The target is a putative restriction endonuclease domain-containing protein from Planktothrix serta, possibly a single domain of it.

Target sequence: MADMKADIEVLDIYYYPDVIVTCDPRDREFQYFKRYPKLIIEVISPGTEGFDRGKKFEDYRHLDTLKEYVLIAQDRSSVECFRKNSEGLWVLYPYSSGQEIYLESLDFRCSINDIYEDVEFQVTT

Starting nanobody, numbered sequentially along the chain: QVQLVESGGGLVQAGGSLRLSCAASGFTVSKGSFHWYRQAPGKEREWVAAITGSGGTIHYADSVKGRFTISRDNAKNTVYLQMNSLKPEDTAVYYCNVFILSLRVPPGMYWGQGTQVTVSA

The predicted pose of the binder on its target:
Amino acid sequence: MADMKADIEVLDIYYYPDVIVTCDPRDREFQYFKRYPKLIIEVISPGTEGFDRGKKFEDYRHLDTLKEYVLIAQDRSSVECFRKNSEGLWVLYPYSSGQEIYLESLDFRCSINDIYEDVEFQVTT
Amino acid sequence: QVQLVESGGGLVQAGGSLRLSCAASGFTVSKGSFHWYRQAPGKEREWVAAITGSGGTIHYADSVKGRFTISRDNAKNTVYLQMNSLKPEDTAVYYCNVFILSLRVPPGMYWGQGTQVTVSA
Repeated sequence: MADMKADIEVLDIYYYPDVIVTCDPRDREFQYFKRYPKLIIEVISPGTEGFDRGKKFEDYRHLDTLKEYVLIAQDRSSVECFRKNSEGLWVLYPYSSGQEIYLESLDFRCSINDIYEDVEFQVTT
Repeated sequence: QVQLVESGGGLVQAGGSLRLSCAASGFTVSKGSFHWYRQAPGKEREWVAAITGSGGTIHYADSVKGRFTISRDNAKNTVYLQMNSLKPEDTAVYYCNVFILSLRVPPGMYWGQGTQVTVSA
């Protein structure tokens, strides 16, 4: 099964997000990429965190349909949801252990502890 | 590996009842956001019902309210759709779907293969 690409057409680039969700009818015709996502989720490592938070997120913001961008850390109990408000501004909603995340684009809730159930964090050098 | 398997479909006369089951493996049903969808021939897939979150919050489409009941059984790792007062327009393939946000399995949406429900006049 091929991974699904996010096609950022105006920049002529592709990324492979961990999760991409679209409800746009225009995306029904594309088998291997989507251009009109409402939600993107990236599972990040210490080695990729700077890129995923910086340049990659900057590129994703060119997708006019995108409403939420979620970063899930692998080395700590930390989930960050960037949500686009009605003014076009991206607002950060941080979540950590003991909290419940809300993904507005999916009307979805779950506890952060459930995301990290049975996960042992590794020490990196 | 996450799998969803629907069962309990069949042929029933209008006014009858069926109970659909969605047996899950590879994760615990109390941890996912579960939905039932249906697709009639030649039509778009439509949402029917949801049971979400650890508290089991329940939602229904207007077309099935009062007739269908979604539930889950944590001991059997199974989500159910009890369908009463069935009408010919309920005829469709019924699909179970879960959205999982976890590091133990790849996050995202998972679908079952579907189970056919046919309601005769």

Everything said here about structures and binding comes from computation, not measurement.

## S102G + R104H

What happens when two CDR3 residues change together? The binder's S102 grazes target D114 and I115, while R104 lies against target E117 and D118, forming a salt bridge with the latter.

The mutant comes out behind the starting design, our template, in the prediction. H104 hydrogen-bonds to the backbone of target D118 and V119, but the salt bridge is gone. Mostly neutral histidine probably suits this acidic loop less well, and glycine may loosen CDR3.

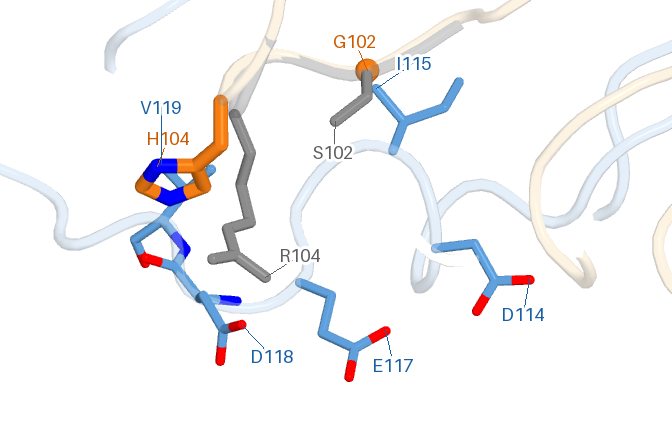
S102G and R104H near target D114, I115 and E117–V119, with old side chains gray, new ones orange and target residues blue. Here and below, any dashes link polar atoms that lie close in one sampled model; the description keeps to bonds found in a majority of the models.

## L101R + L103F

How does CDR3 respond to replacing both leucines? Binder L101 rests on target I72, F108, C110 and I115. Binder L103 touches target V43, I72, Y116 and V119, and shares a backbone hydrogen bond with I115.

Predicted binding is about unchanged, so the template stays. The nanobody docks differently, however, with R101 against target I115 and V119 and F103 making no consistent contact. The tie therefore says little about whether these residues fit the original site.

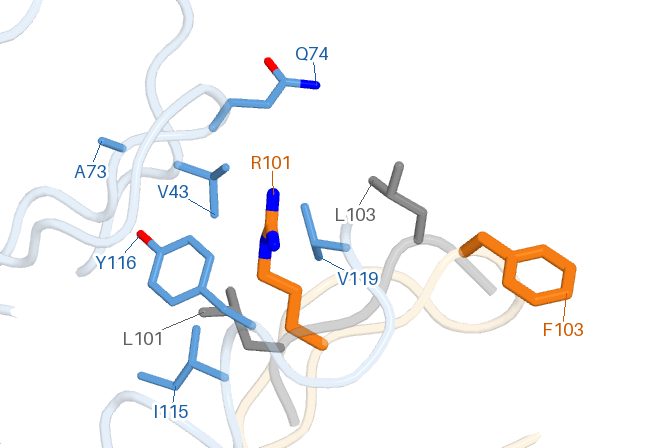
L101R and L103F near target V43, I115, Y116 and V119, with the old binder superimposed on the new pose.

## I58T + F99L

What does I58T + F99L do? Binder I58, in CDR2, has no lasting target contact, whereas F99, in CDR3, sits on target L103, L106 and F108.

The pair is expected to hurt. T58 remains uninvolved, L99 keeps only F108, and the salt bridge from framework E44 to target R28 disappears. Leucine is probably too small to span this hydrophobic patch.

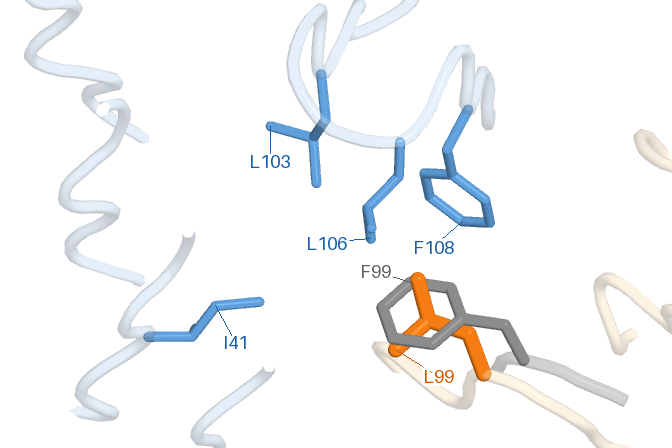
F99L beside target I41, L103, L106 and F108.

## S33A + P107E

How do alanine in CDR1 and glutamate in CDR3 fare? Binder S33 touches target F108, and P107 rests on target V19.

This mutant ranks far worse, and no reliable binding pose emerges. A charge beside nonpolar V19 is a plausible cause, though the alanine's share is unknown.

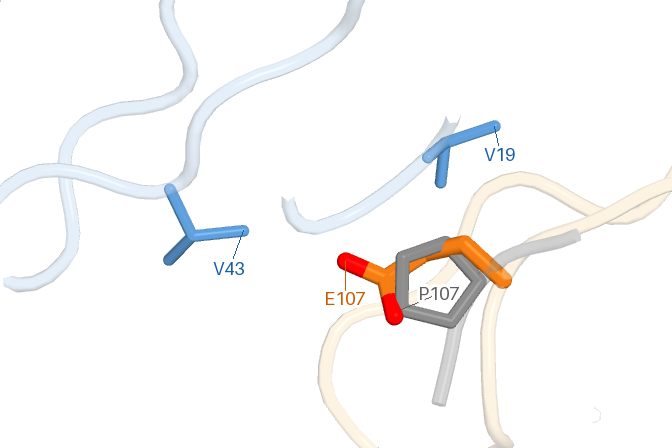
P107E near target V19 and V43.

## F99Y + L103I

What about two chemically conservative swaps? Binder F99 covers the patch around target F108, and binder L103 nestles among target V43, I72, Y116 and V119.

Predicted binding is much weaker, with no trustworthy pose. Tyrosine may push a hydroxyl into nonpolar surroundings, or isoleucine's branch may crowd the backbone bond to target I115.

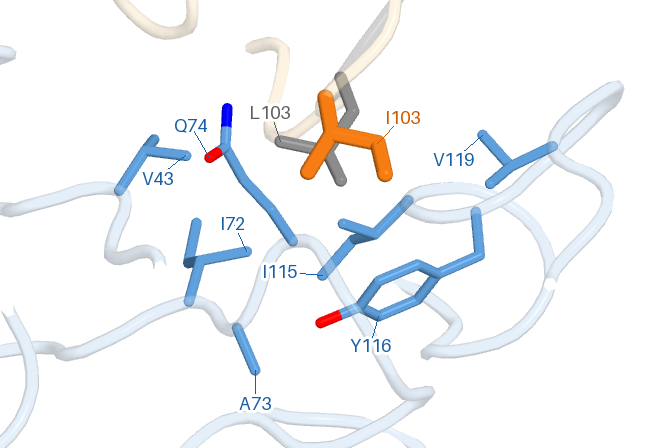
L103I among target V43, I72, I115, Y116 and V119.

## S33D + F99S

What if both positions carry small polar side chains? Binder S33 and F99 each touch target F108, with F99 also reaching target L103 and L106.

The change is computed to be strongly unfavorable, and the complex cannot be placed with confidence. Removing an aromatic ring while adding an acid near target D107 likely suits this largely oily surface poorly.

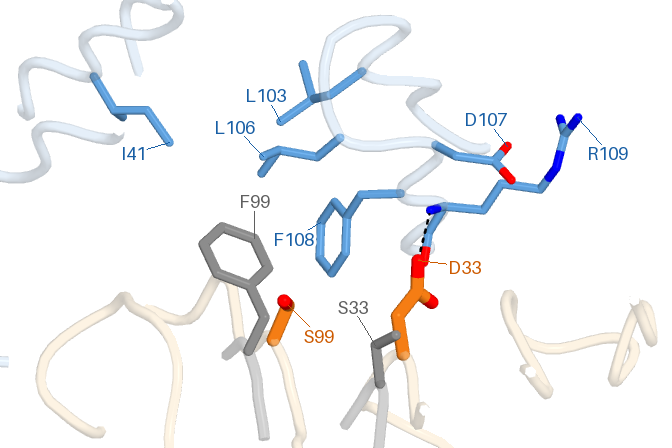
S33D and F99S near target L103, L106, D107 and F108.

## F99V + S102G

How does a smaller CDR3 pair perform? Binder F99 bridges three hydrophobic target residues, while S102 only brushes target D114 and I115.

The mutant falls far behind in the prediction and has no dependable pose. S102G also appeared in a milder loss, which casts suspicion on valine's short reach.

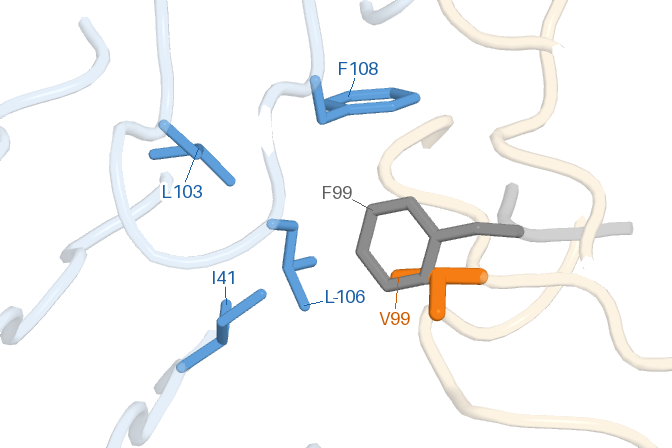
F99V facing target I41, L103, L106 and F108.

## S33V + P107D

What do valine and aspartate bring? They replace binder S33, beside target F108, and P107, beside target V19.

Predicted binding weakens sharply, leaving no convincing pose. As with P107E, an acid replaces a nonpolar contact and frees a backbone that proline held rigid, which may explain the loss. Position 33 changes both times, so the cause remains uncertain.

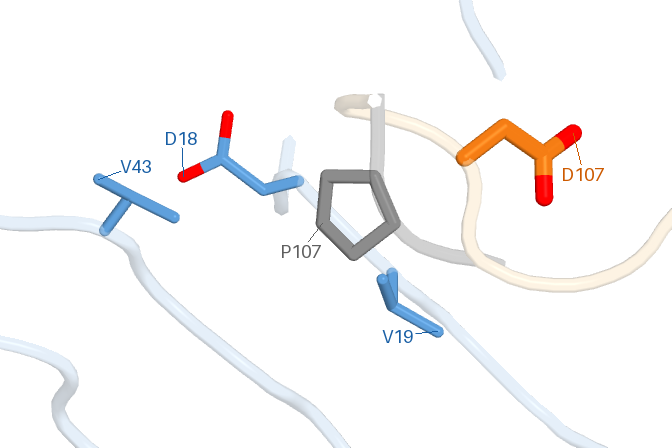
P107D near target D18, V19 and V43, with the mutant superimposed on the template's pose.

## K31N + G55R

What follows from removing a positive charge in CDR1 and adding one in CDR2? Binder K31 lies on target D114 and pairs with E117, while G55 makes no persistent contact.

The mutant comes out ahead in the prediction and becomes the template. N31 still touches D114, and R55 forms a salt bridge with target E100 while lying against target R109 despite their like charges. Binder S54 gains hydrogen bonds to E100 and the R109 backbone, and H59 gains one to target D107. Anchoring CDR2 along this strand probably outweighs the lost E117 pairing, although neither substitution is tested alone.

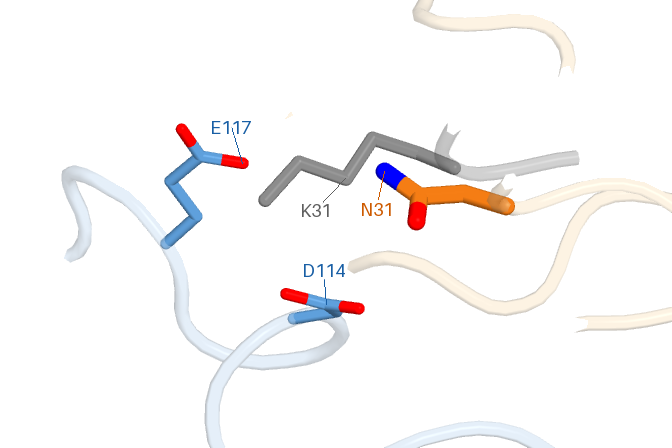
K31N beside target D114 and E117.

## G53T + S102N

What happens when two lightly engaged positions grow? Binder G53, in CDR2, skims target F108 and R109, and S102 skims target D114 and I115.

Predicted binding is weaker. N102 adds a hydrogen bond to the D114 backbone, but T53 gains nothing, and R109 loses its backbone-to-backbone bond with binder S54 and its packing with R55. Threonine may distort a turn that favors glycine.

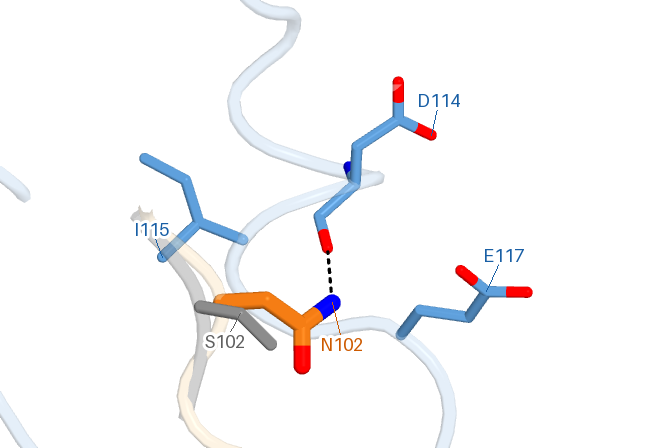
S102N near target D114, I115 and E117.

## S33L + T52S

How about enlarging one side chain and trimming another? Binder S33 contacts target F108, while T52, in CDR2, hydrogen-bonds to the backbone of target D107.

These substitutions are expected to help, and both are carried into the new template. L33 reaches target L106 as well as F108, and S52 preserves the hydrogen bond, though binder R104 no longer touches target E117. Fuller coverage of the hydrophobic patch is the likely benefit, but serine may contribute too.

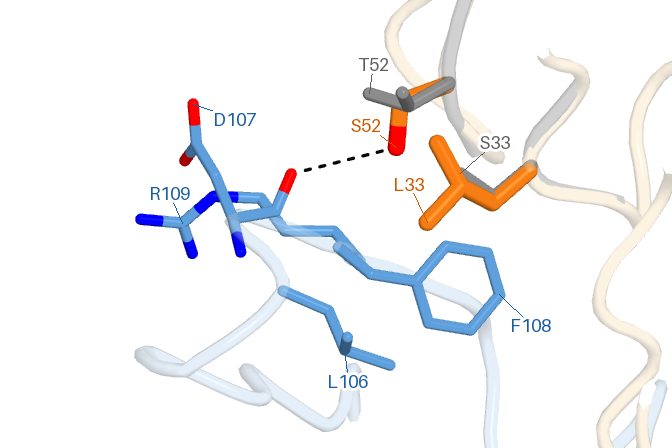
S33L and T52S against target L106, D107, F108 and R109.

## N31K + G53Q

What if lysine returns to position 31 alongside a glutamine at 53? Binder N31 rests on target D114, and G53 lightly contacts target F108 and R109.

The mutant ranks worse. K31 forms salt bridges with target D114 and E117, and Q53 packs against F108 and R109, bonding to the latter's backbone. Yet binder S52 loses its bond to target D107, and S54 loses bonds to target E100 and R109. Again, a side chain at 53 seems to unsettle its neighbors.

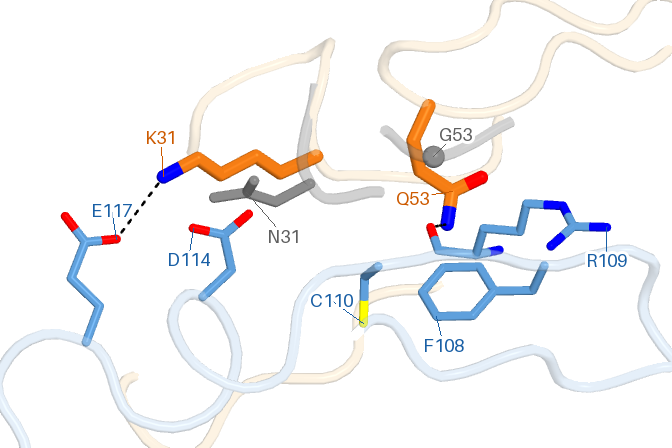
N31K and G53Q near target F108, R109, D114 and E117.

## S54R + P107L

How do a second CDR2 arginine and another CDR3 leucine behave? Binder S54 hydrogen-bonds to target E100 and the R109 backbone, while P107 touches target V19.

The combination is computed to be unfavorable. R54 trades those bonds for a salt bridge with target D114, L107 reaches both V19 and V43, and binder F99 loses target L103. The added contacts apparently cannot replace serine's hold on the strand.

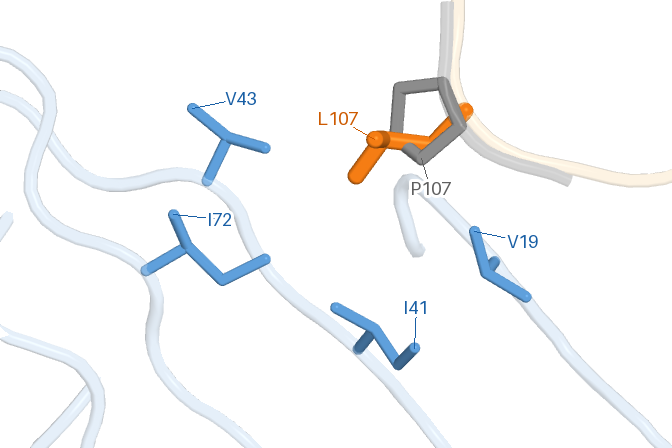
P107L near target V19, I41, V43 and I72.

## S52V + R104K

What do two swaps of modest size achieve? Binder S52 bonds to the backbone of target D107, and R104 pairs with target D118.

The template stays ahead in the prediction. K104 keeps the salt bridge, but V52 packs against target F108 instead of bonding to D107, and binder S54 loses its backbone-to-backbone link to target R109. The missing hydroxyl is the likelier culprit.

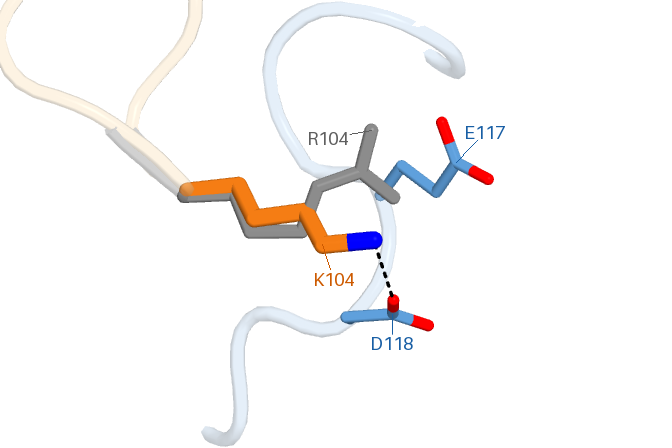
R104K beside target E117 and D118.

## G53R + L101R

What happens with arginine at both positions? Binder G53 sits lightly on target F108 and R109, while L101 is surrounded by target I72, I101, F108, C110 and I115.

The mutant ranks far worse and yields no credible pose. R53 may crowd and repel R109, while R101 would put a charge into a hydrophobic pocket. That fits the earlier L101R mutant, which tied only in a different pose.

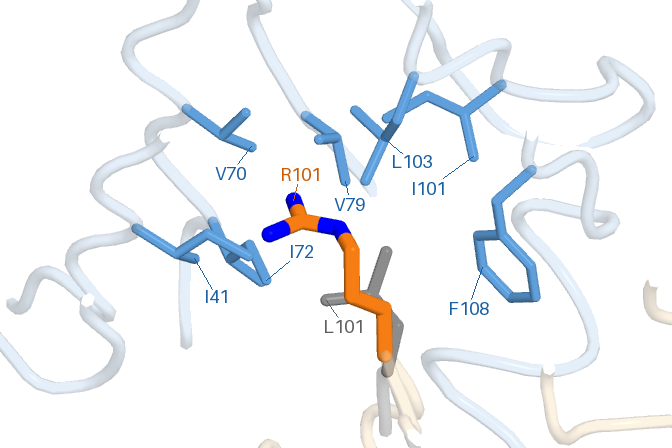
L101R among target I41, I72, I101, L103 and F108, with the mutant superimposed on the template's pose.

## S52F + S102I

Finally in CDR2 and CDR3's serines, what does hydrophobic bulk do? Binder S52 supplies the hydrogen bond to target D107, and S102 just reaches target D114 and I115.

Predicted binding is far weaker. I102 adds no contact, while F52 lies on target D107 and F108 without the hydrogen bond. Binder S54 loses its backbone-to-backbone bond with target R109 and R55 its packing there, suggesting that the ring wedges CDR2 away.

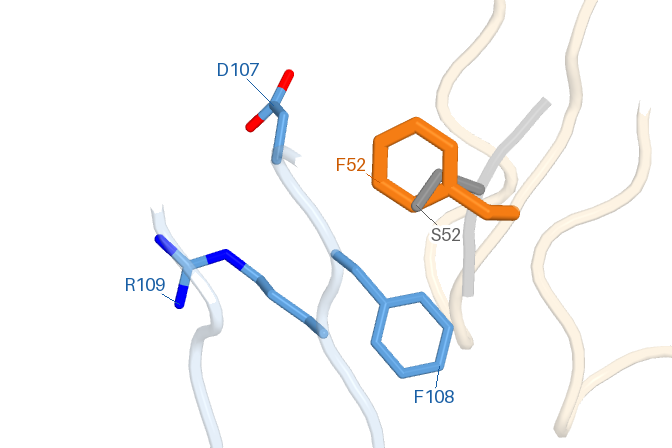
S52F against target D107, F108 and R109.

## What the target wants

The best design carries K31N + S33L + T52S + G55R. It ranks far better than the start, with a moderately confident predicted interface.

Final sequence: QVQLVESGGGLVQAGGSLRLSCAASGFTVSNGLFHWYRQAPGKEREWVAAISGSRGTIHYADSVKGRFTISRDNAKNTVYLQMNSLKPEDTAVYYCNVFILSLRVPPGMYWGQGTQVTVSA

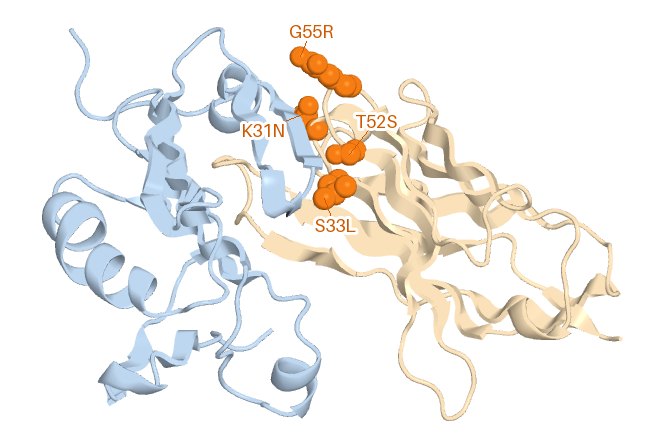
The final complex, with the target pale blue, the binder pale orange and the changed side chains as orange spheres.

The predictions favor a hydrophobic center: binder L33 and F99 on the patch around target L106 and F108, L101 in the pocket by target I72 and I115, and binder L103 against target V43 and Y116, with its backbone bonded to I115. Binder P107 covers target V19.

Around that center, they favor a compact CDR2 with a small hydroxyl side chain at 52, glycine at 53 and serine at 54. Binder R55 pairs with target E100, and H59 bonds to target D107. Further salt bridges join binder R104 to target D118 and E44 to target R28, while neutral asparagine suffices at 31.

Substitutions come in pairs here, so individual effects are inferred. Still, the predictions argue against replacing F99, putting acids at 107 or charge in the L101 pocket, and adding bulk at 52–54, where new contacts repeatedly come at the expense of hydrogen bonds to the target's strands.